Biochemist: What surface does this minibinder cover on its target, the DUF2742 domain-containing protein from Mycobacteriaceae?

Structural biologist: A mostly helical face, with hydrophobic side chains bordered by charged ones and a short loop. Two binder helices lie against it. No binder here has been made or tested, so structures and binding effects alike are predictions.

Biochemist: The target sequence is MVIDPLELEAAIAAVYAAQLPIPVWWPAEARSAFIEEYASEAACMVLSEVDAIGDRMSDWAARSHVSDADESTMIASAQQVLLDEACSEVQYDLTEMIASKSAQLTAEAIFDHSPPRAQQHVVWPMAHQGRR

The starting binder, our first reference, is SEEKKEEKLKKFKKFVGIVMGNIVKNVEEVKKKDDDDDEDDEKIKEILSLGMEFLEFITEIFRKAGVDDESLKEVLIKSIAELVEAIIAILNN

The two are predicted to dock like this:
């Protein structure tokens, strides 16, 4: 399946919006900007990996005397596997970036002389308070 | 999903089959063209090395795509055993 870079980025952004553990207290603009930035970066990285896989497989095919038809079929199939995964699941661990952005947003709220939204949301998940 | 994992495993089996078939073909051509056993052995080792290195590369692609290690290992073990038998047969002719 051939996918244009803008469609790939949009598909990744939809996966990120659905699956990333972005805290609900983030301002809507910060959430949208984060998703747009990292989906754009992820799309570039996926396309780069798709190209690299093709190059690696072409190198092997040339050195191993693989037919042009088999080479083309294998490359297309492997590239499609990568593209399908990128459009279905989060492929890159963004946990540290989310934590870093949360700290930035909290610090900004504190030092802008406004009560931080993190401090105002005492109902955030409490430490483990099981029945025991 | 489970259906998508089965499709990926089918594609993986096909890739492995193509690689193994290519190894066998290239070993057959070495034996057909050259009677010097020392040169043949070295060429065969190179063919095997290229094929195994590429199988490792392909396996990692499918592992990253979510195929479980046990399924990948099962395919590889069976296919390598078949390759070994095929190569022994070529060398004994």

Each round alters the reference, the best design so far. Replacements are in the binder, and the residues they touch are the target's. We begin with F to I at position 15 and N to L at position 22. F15 rests on M57, M74, S77 and A78, and N22 hydrogen-bonds to the S64 backbone. What happens to the interaction?

Structural biologist: It is predicted to loosen. I15 keeps only M74 and S77, while L22 meets W60 and V66 but cannot make the hydrogen bond. Either loss could matter.

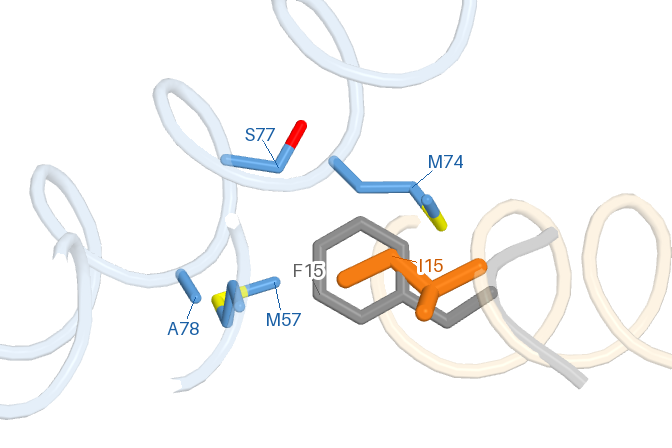
F to I at position 15 near target M57, M74, S77 and A78, with the old side chain gray, the new one orange and target residues blue. Dashes in these pictures mark polar contacts in a single prediction; the text goes by what most predictions agree on, which may be fewer bonds.

Biochemist: Next, K to P at position 4 and F to N at position 54. K4 grazes S88, and F54 lies against M57, W60 and M74. Stronger binder or weaker?

Structural biologist: Much weaker, as modelled. P4 has no lasting contact and N54 keeps only W60. A small polar residue probably covers the methionines poorly, and proline may disturb the first helix.

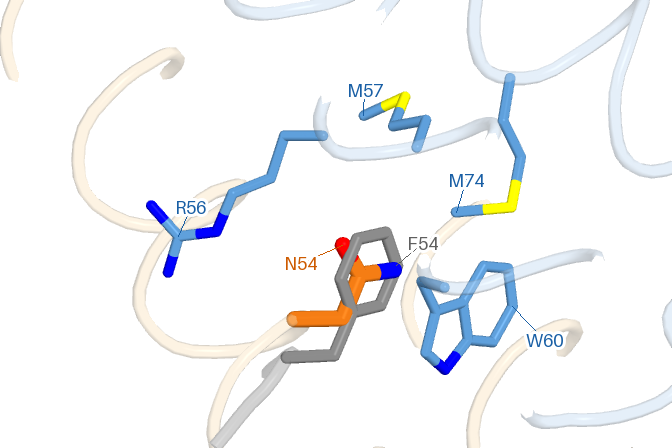
F to N at position 54 near target R56, M57, W60 and M74.

Biochemist: Predict engagement with N to I at position 26 and A to S at position 65. N26 hydrogen-bonds to the S64 backbone, and A65 touches E85.

Structural biologist: Probably far weaker. No reliable pose emerges. Isoleucine cannot form that bond, but I can't separate the replacements.

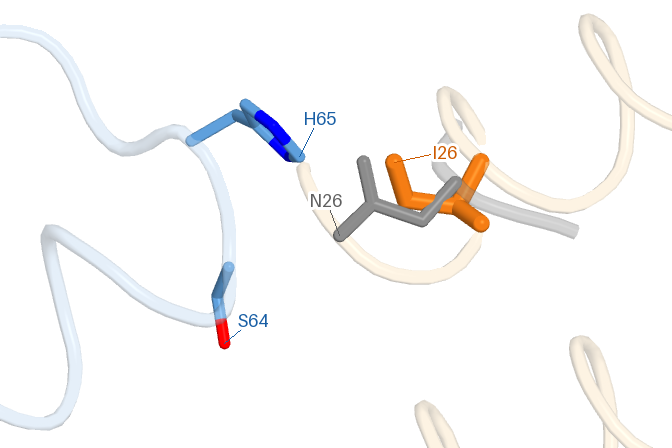
N to I at position 26 near target S64 and H65.

Biochemist: Take N to Q at position 22, which bonds to S64, and L to E at position 50, which leans on R63. Is the complex more or less stable?

Structural biologist: More stable, in the prediction, and this becomes the reference. Q22 keeps the bond and adds W60 and V66, while E50 forms a salt bridge with R63. Either may help.

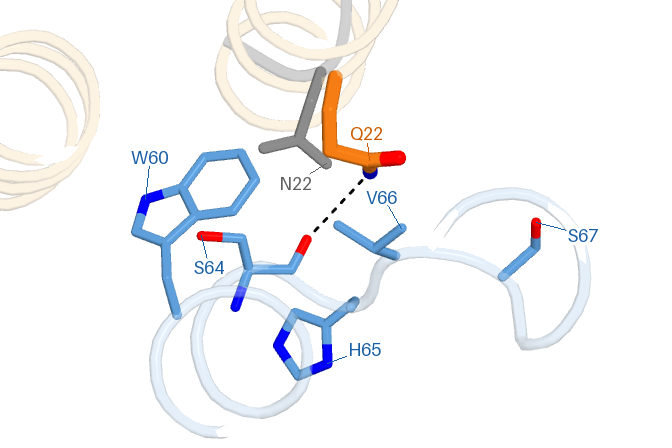
N to Q at position 22 near target W60, S64 and V66.

Biochemist: Is Q to N at position 22, with A to G at position 65, bad news for binding? Q22 contacts W60, S64 and V66, and A65 now just brushes V81 and E85.

Structural biologist: Yes, it's predicted to be. N22 retains W60 and the hydrogen bond but loses V66, and G65 stays peripheral. These modest changes give no firm explanation.

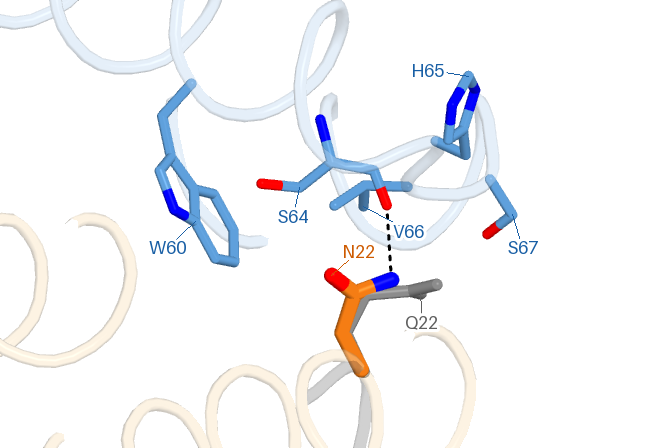
Q to N at position 22 near target W60, S64 and V66.

Biochemist: What do K to P at position 11 and F to E at position 54 do to the interaction? K11 skims S77, Q80 and V81, and F54 covers M57 and W60.

Structural biologist: They loosen it greatly in the model. E54 pairs with R56 but gives up M57, and P11 hardly reaches S77. Charge beside a hydrophobic patch and proline within a helix are both plausible costs.

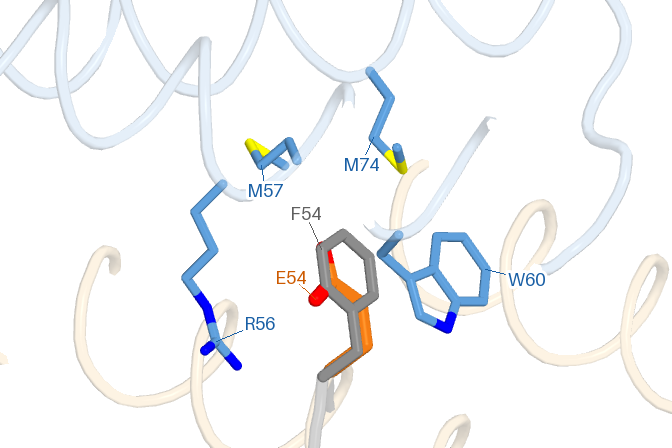
F to E at position 54 near target R56, M57, W60 and M74.

Biochemist: Now F to M at position 54, over M57 and W60, and F to K at position 57, over I53 and R56. Stronger or weaker?

Structural biologist: A far weaker predicted binder. M54 spreads across R56, M57, W60 and M74, but K57 loses I53 and brings positive charge close to R56. I suspect repulsion.

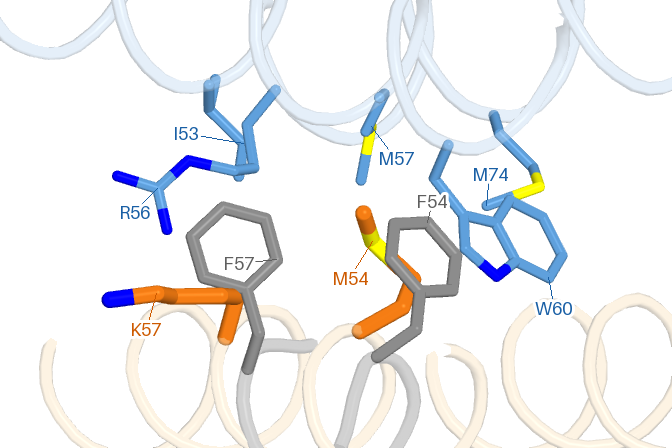
F to M at position 54 and F to K at position 57 near target I53, R56, M57, W60 and M74.

Biochemist: How does engagement respond to F to L at position 15 with Q to N at position 22? F15 touches M57, M74, S77 and A78, and Q22 touches W60, S64 and V66.

Structural biologist: It probably strengthens, and we have a new reference. L15 rests on M74, and N22 keeps W60, V66 and the S64 bond. Binder I18 gains T73 and binder F57 gains M57, so the helices may settle better. The same position 22 replacement fared worse alongside glycine, so context seems important.

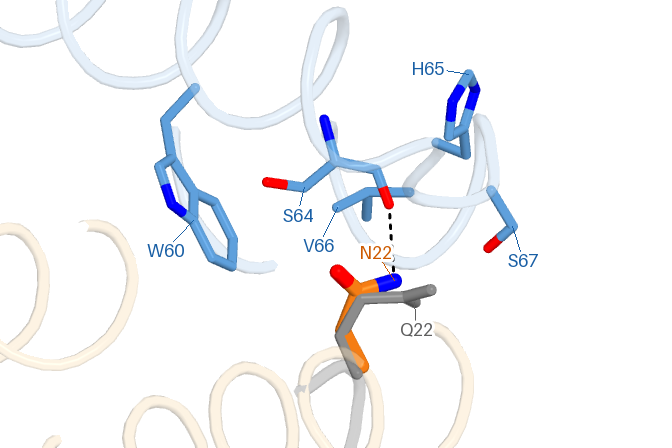
Q to N at position 22 near target W60, S64 and V66.

Biochemist: Would G to W at position 51 and F to Y at position 62 raise or lower stability? G51 grazes W60, and F62 sits on V81.

Structural biologist: The complex is predicted to be much less stable, with no trustworthy pose. Tryptophan may not fit, or the tyrosine hydroxyl may be awkwardly buried.

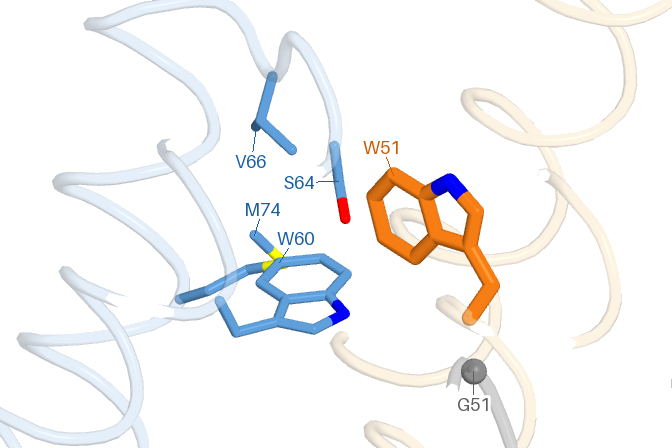
G to W at position 51 near target W60, S64, V66 and M74.

Biochemist: Are K to Q at position 25 and F to L at position 54 bad news? K25 hydrogen-bonds to the H65 backbone, and F54 covers M57 and W60.

Structural biologist: Yes, for predicted binding. Q25 loses steady contact and L54 keeps only W60. Both may lack the reach.

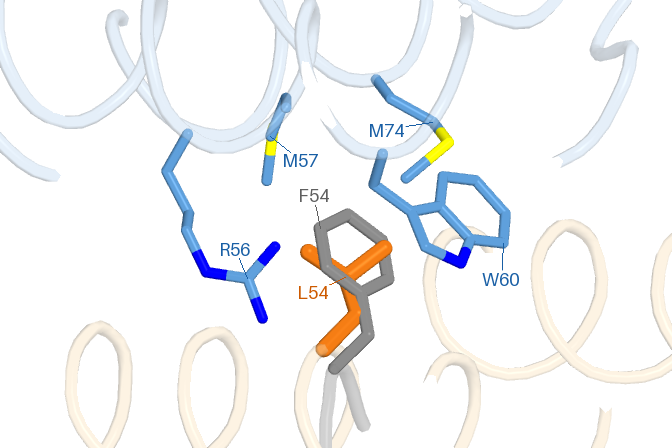
F to L at position 54 near target R56, M57, W60 and M74.

Biochemist: Say what K to E at position 14 and F to L at position 57 do to the interaction. K14 touches T73, and F57 spans I53, R56 and M57.

Structural biologist: I expect it to loosen. E14 makes no stable contact, L57 retains only R56, and binder I58 leaves M57. Reduced hydrophobic coverage is a likely contributor.

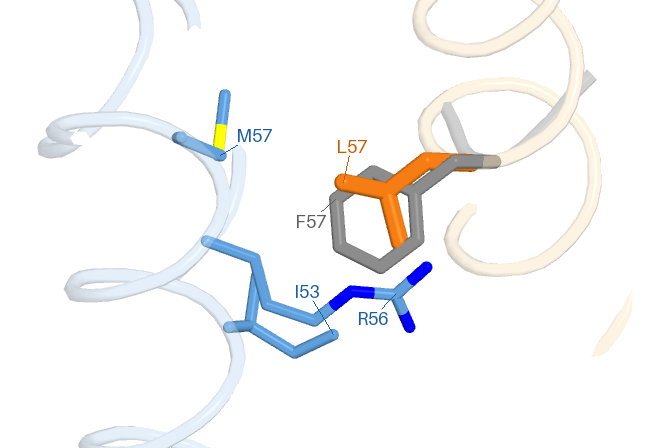
F to L at position 57 near target I53, R56 and M57.

Biochemist: Consider K to Y at position 11, which skims Q80, V81 and D84, and N to V at position 26, which bonds to S64. Stronger or weaker?

Structural biologist: Far weaker, by the prediction. Y11 gains S77, but V26 only brushes S64. Both hydrophobic replacements at position 26 accompany large declines, suggesting its hydrogen bond matters.

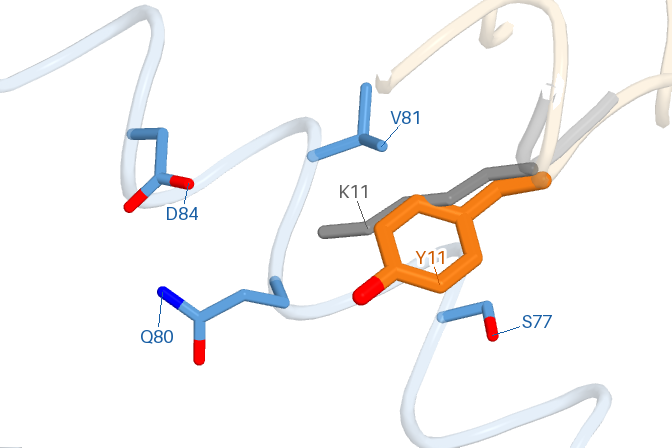
K to Y at position 11 near target S77, Q80, V81 and D84.

Biochemist: Predict engagement for N to F at position 22 and F to Y at position 57. N22 touches W60 and V66 and bonds to S64, while F57 spans I53, R56 and M57.

Structural biologist: Probably much weaker. F22 contacts W60, A61, V66 and M74 without the hydrogen bond, and Y57 loses M57. The binder shifts, breaking its K8 salt bridge to E85. Bulk at position 22 may push it aside.

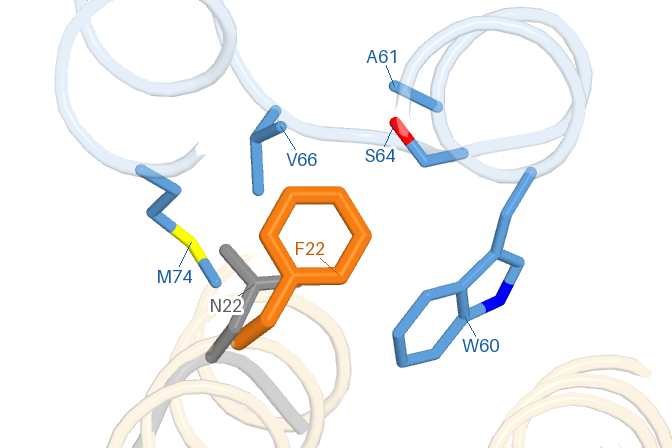
N to F at position 22 near target W60, A61, S64, V66 and M74, with the old binder laid onto the new pose.

Biochemist: With I to N at position 18 and I to W at position 61, is the complex more or less stable? I18 contacts D70, T73 and M74, and I61 contacts I53.

Structural biologist: Far less stable in the model, which finds no convincing pose. Asparagine may sacrifice hydrophobic packing, and tryptophan may crowd the interface.

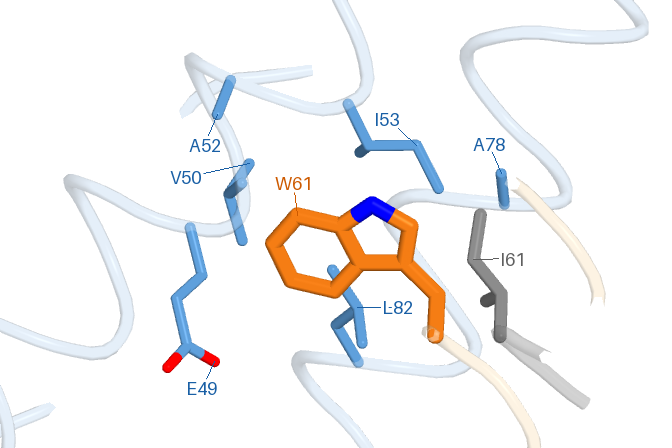
I to W at position 61 near target I53, A78 and L82.

Biochemist: Is binding harmed by E to A at position 50, the partner of R63, with I to V at position 61, beside I53?

Structural biologist: The prediction is neither good news nor bad, and the reference stays. A50 loses the salt bridge and scarcely touches W60, while V61 meets I53, A78 and L82. The effects may cancel, or both may be small.

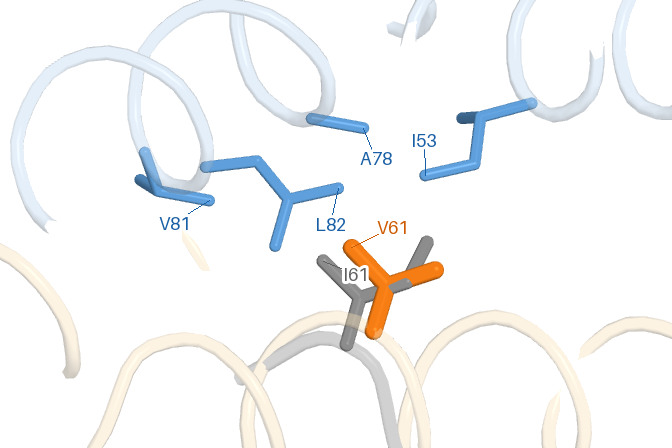
I to V at position 61 near target I53, A78, V81 and L82.

Biochemist: What do K to Y at position 25 and A to K at position 65 do to the interaction? K25 bonds to H65, and A65 grazes V81 and E85.

Structural biologist: They are predicted to loosen it sharply. Y25 has no lasting contact, K65 presses on V81, L82 and E85, and binder N22 loses its S64 bond. Losing these loop anchors may outweigh the added packing.

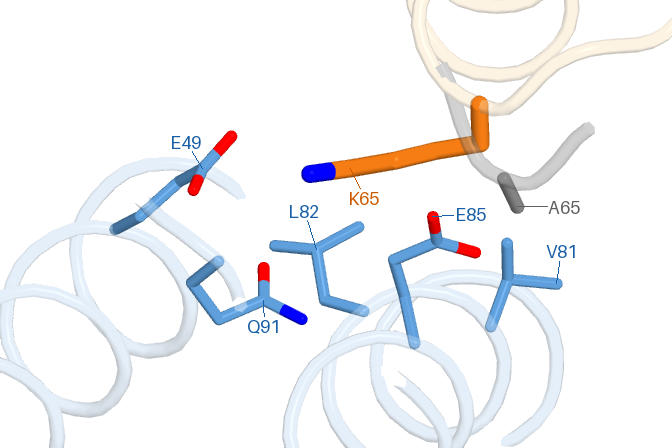
A to K at position 65 near target V81, L82 and E85.

Biochemist: Take F to M at position 54, over M57 and W60, with A to G at position 65, just brushing V81 and E85. Stronger or weaker?

Structural biologist: Stronger, as computed, so this becomes the reference. M54 adds R56 and M74, while G65 remains peripheral. Flexible methionine may follow this surface better, though neither replacement appears alone. That also points to lysine as the trouble in methionine's earlier round.

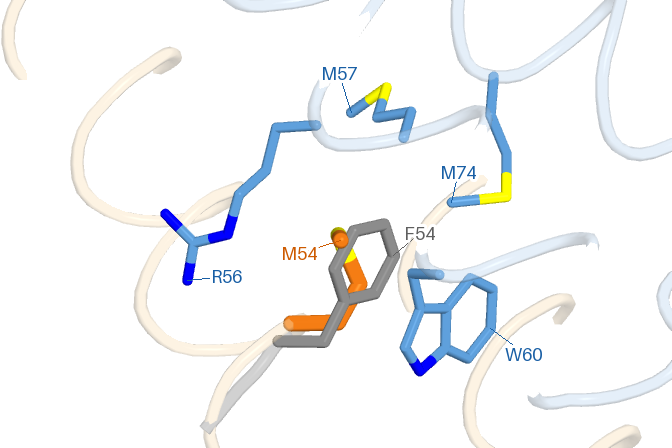
F to M at position 54 near target R56, M57, W60 and M74.

Biochemist: Predict engagement with L to W at position 15 and F to M at position 57. L15 touches M74 and S77, and F57 spans I53, R56 and M57.

Structural biologist: Probably far weaker. The new methionine keeps those partners, and W15 contacts target M57 and M74, hydrogen-bonding to the latter's backbone. However, binder K14 and I18 leave T73, and binder K25 loses H65. The large ring may displace the first helix.

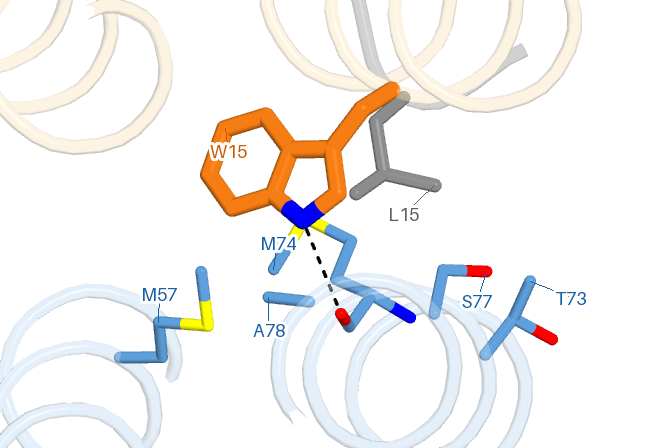
L to W at position 15 near target M57, T73, M74, S77 and A78.

Biochemist: Which design is best overall, and what does this target want?

Structural biologist: The best carries L15, E50, M54 and G65, with position 22 back to asparagine. It is predicted to bind far better than the start, with a confidently modelled interface. Its sequence is SEEKKEEKLKKFKKLVGIVMGNIVKNVEEVKKKDDDDDEDDEKIKEILSEGMEMLEFITEIFRKGGVDDESLKEVLIKSIAELVEAIIAILNN

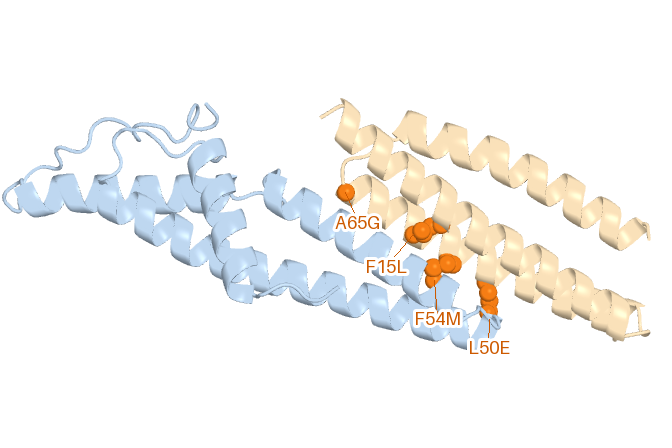
The final complex, with the target pale blue, the binder pale orange and side chains differing from the start as orange spheres.

Structural biologist: Replacements come in pairs, so individual preferences are inferences. The predictions favor hydrophobic coverage of target I53, M57, W60, M74 and V81, supplied by binder L15, I18, V19, M54, F57, I58, I61 and F62. Around that core, they favor hydrogen-bond donors at binder positions 22, 25 and 26, reaching the backbone of target S64 and H65. Binder K8 and E50 pair with target E85 and R63, though the latter bridge may be dispensable.

They disfavor prolines in the first helix, polar residues at position 54, positive charge at position 57 and hydrophobic residues in place of the loop's hydrogen-bond donors. Tryptophan at position 15, 51 or 61 and lysine at position 65 also accompany large predicted losses, so a close fit seems to count for more than bulk.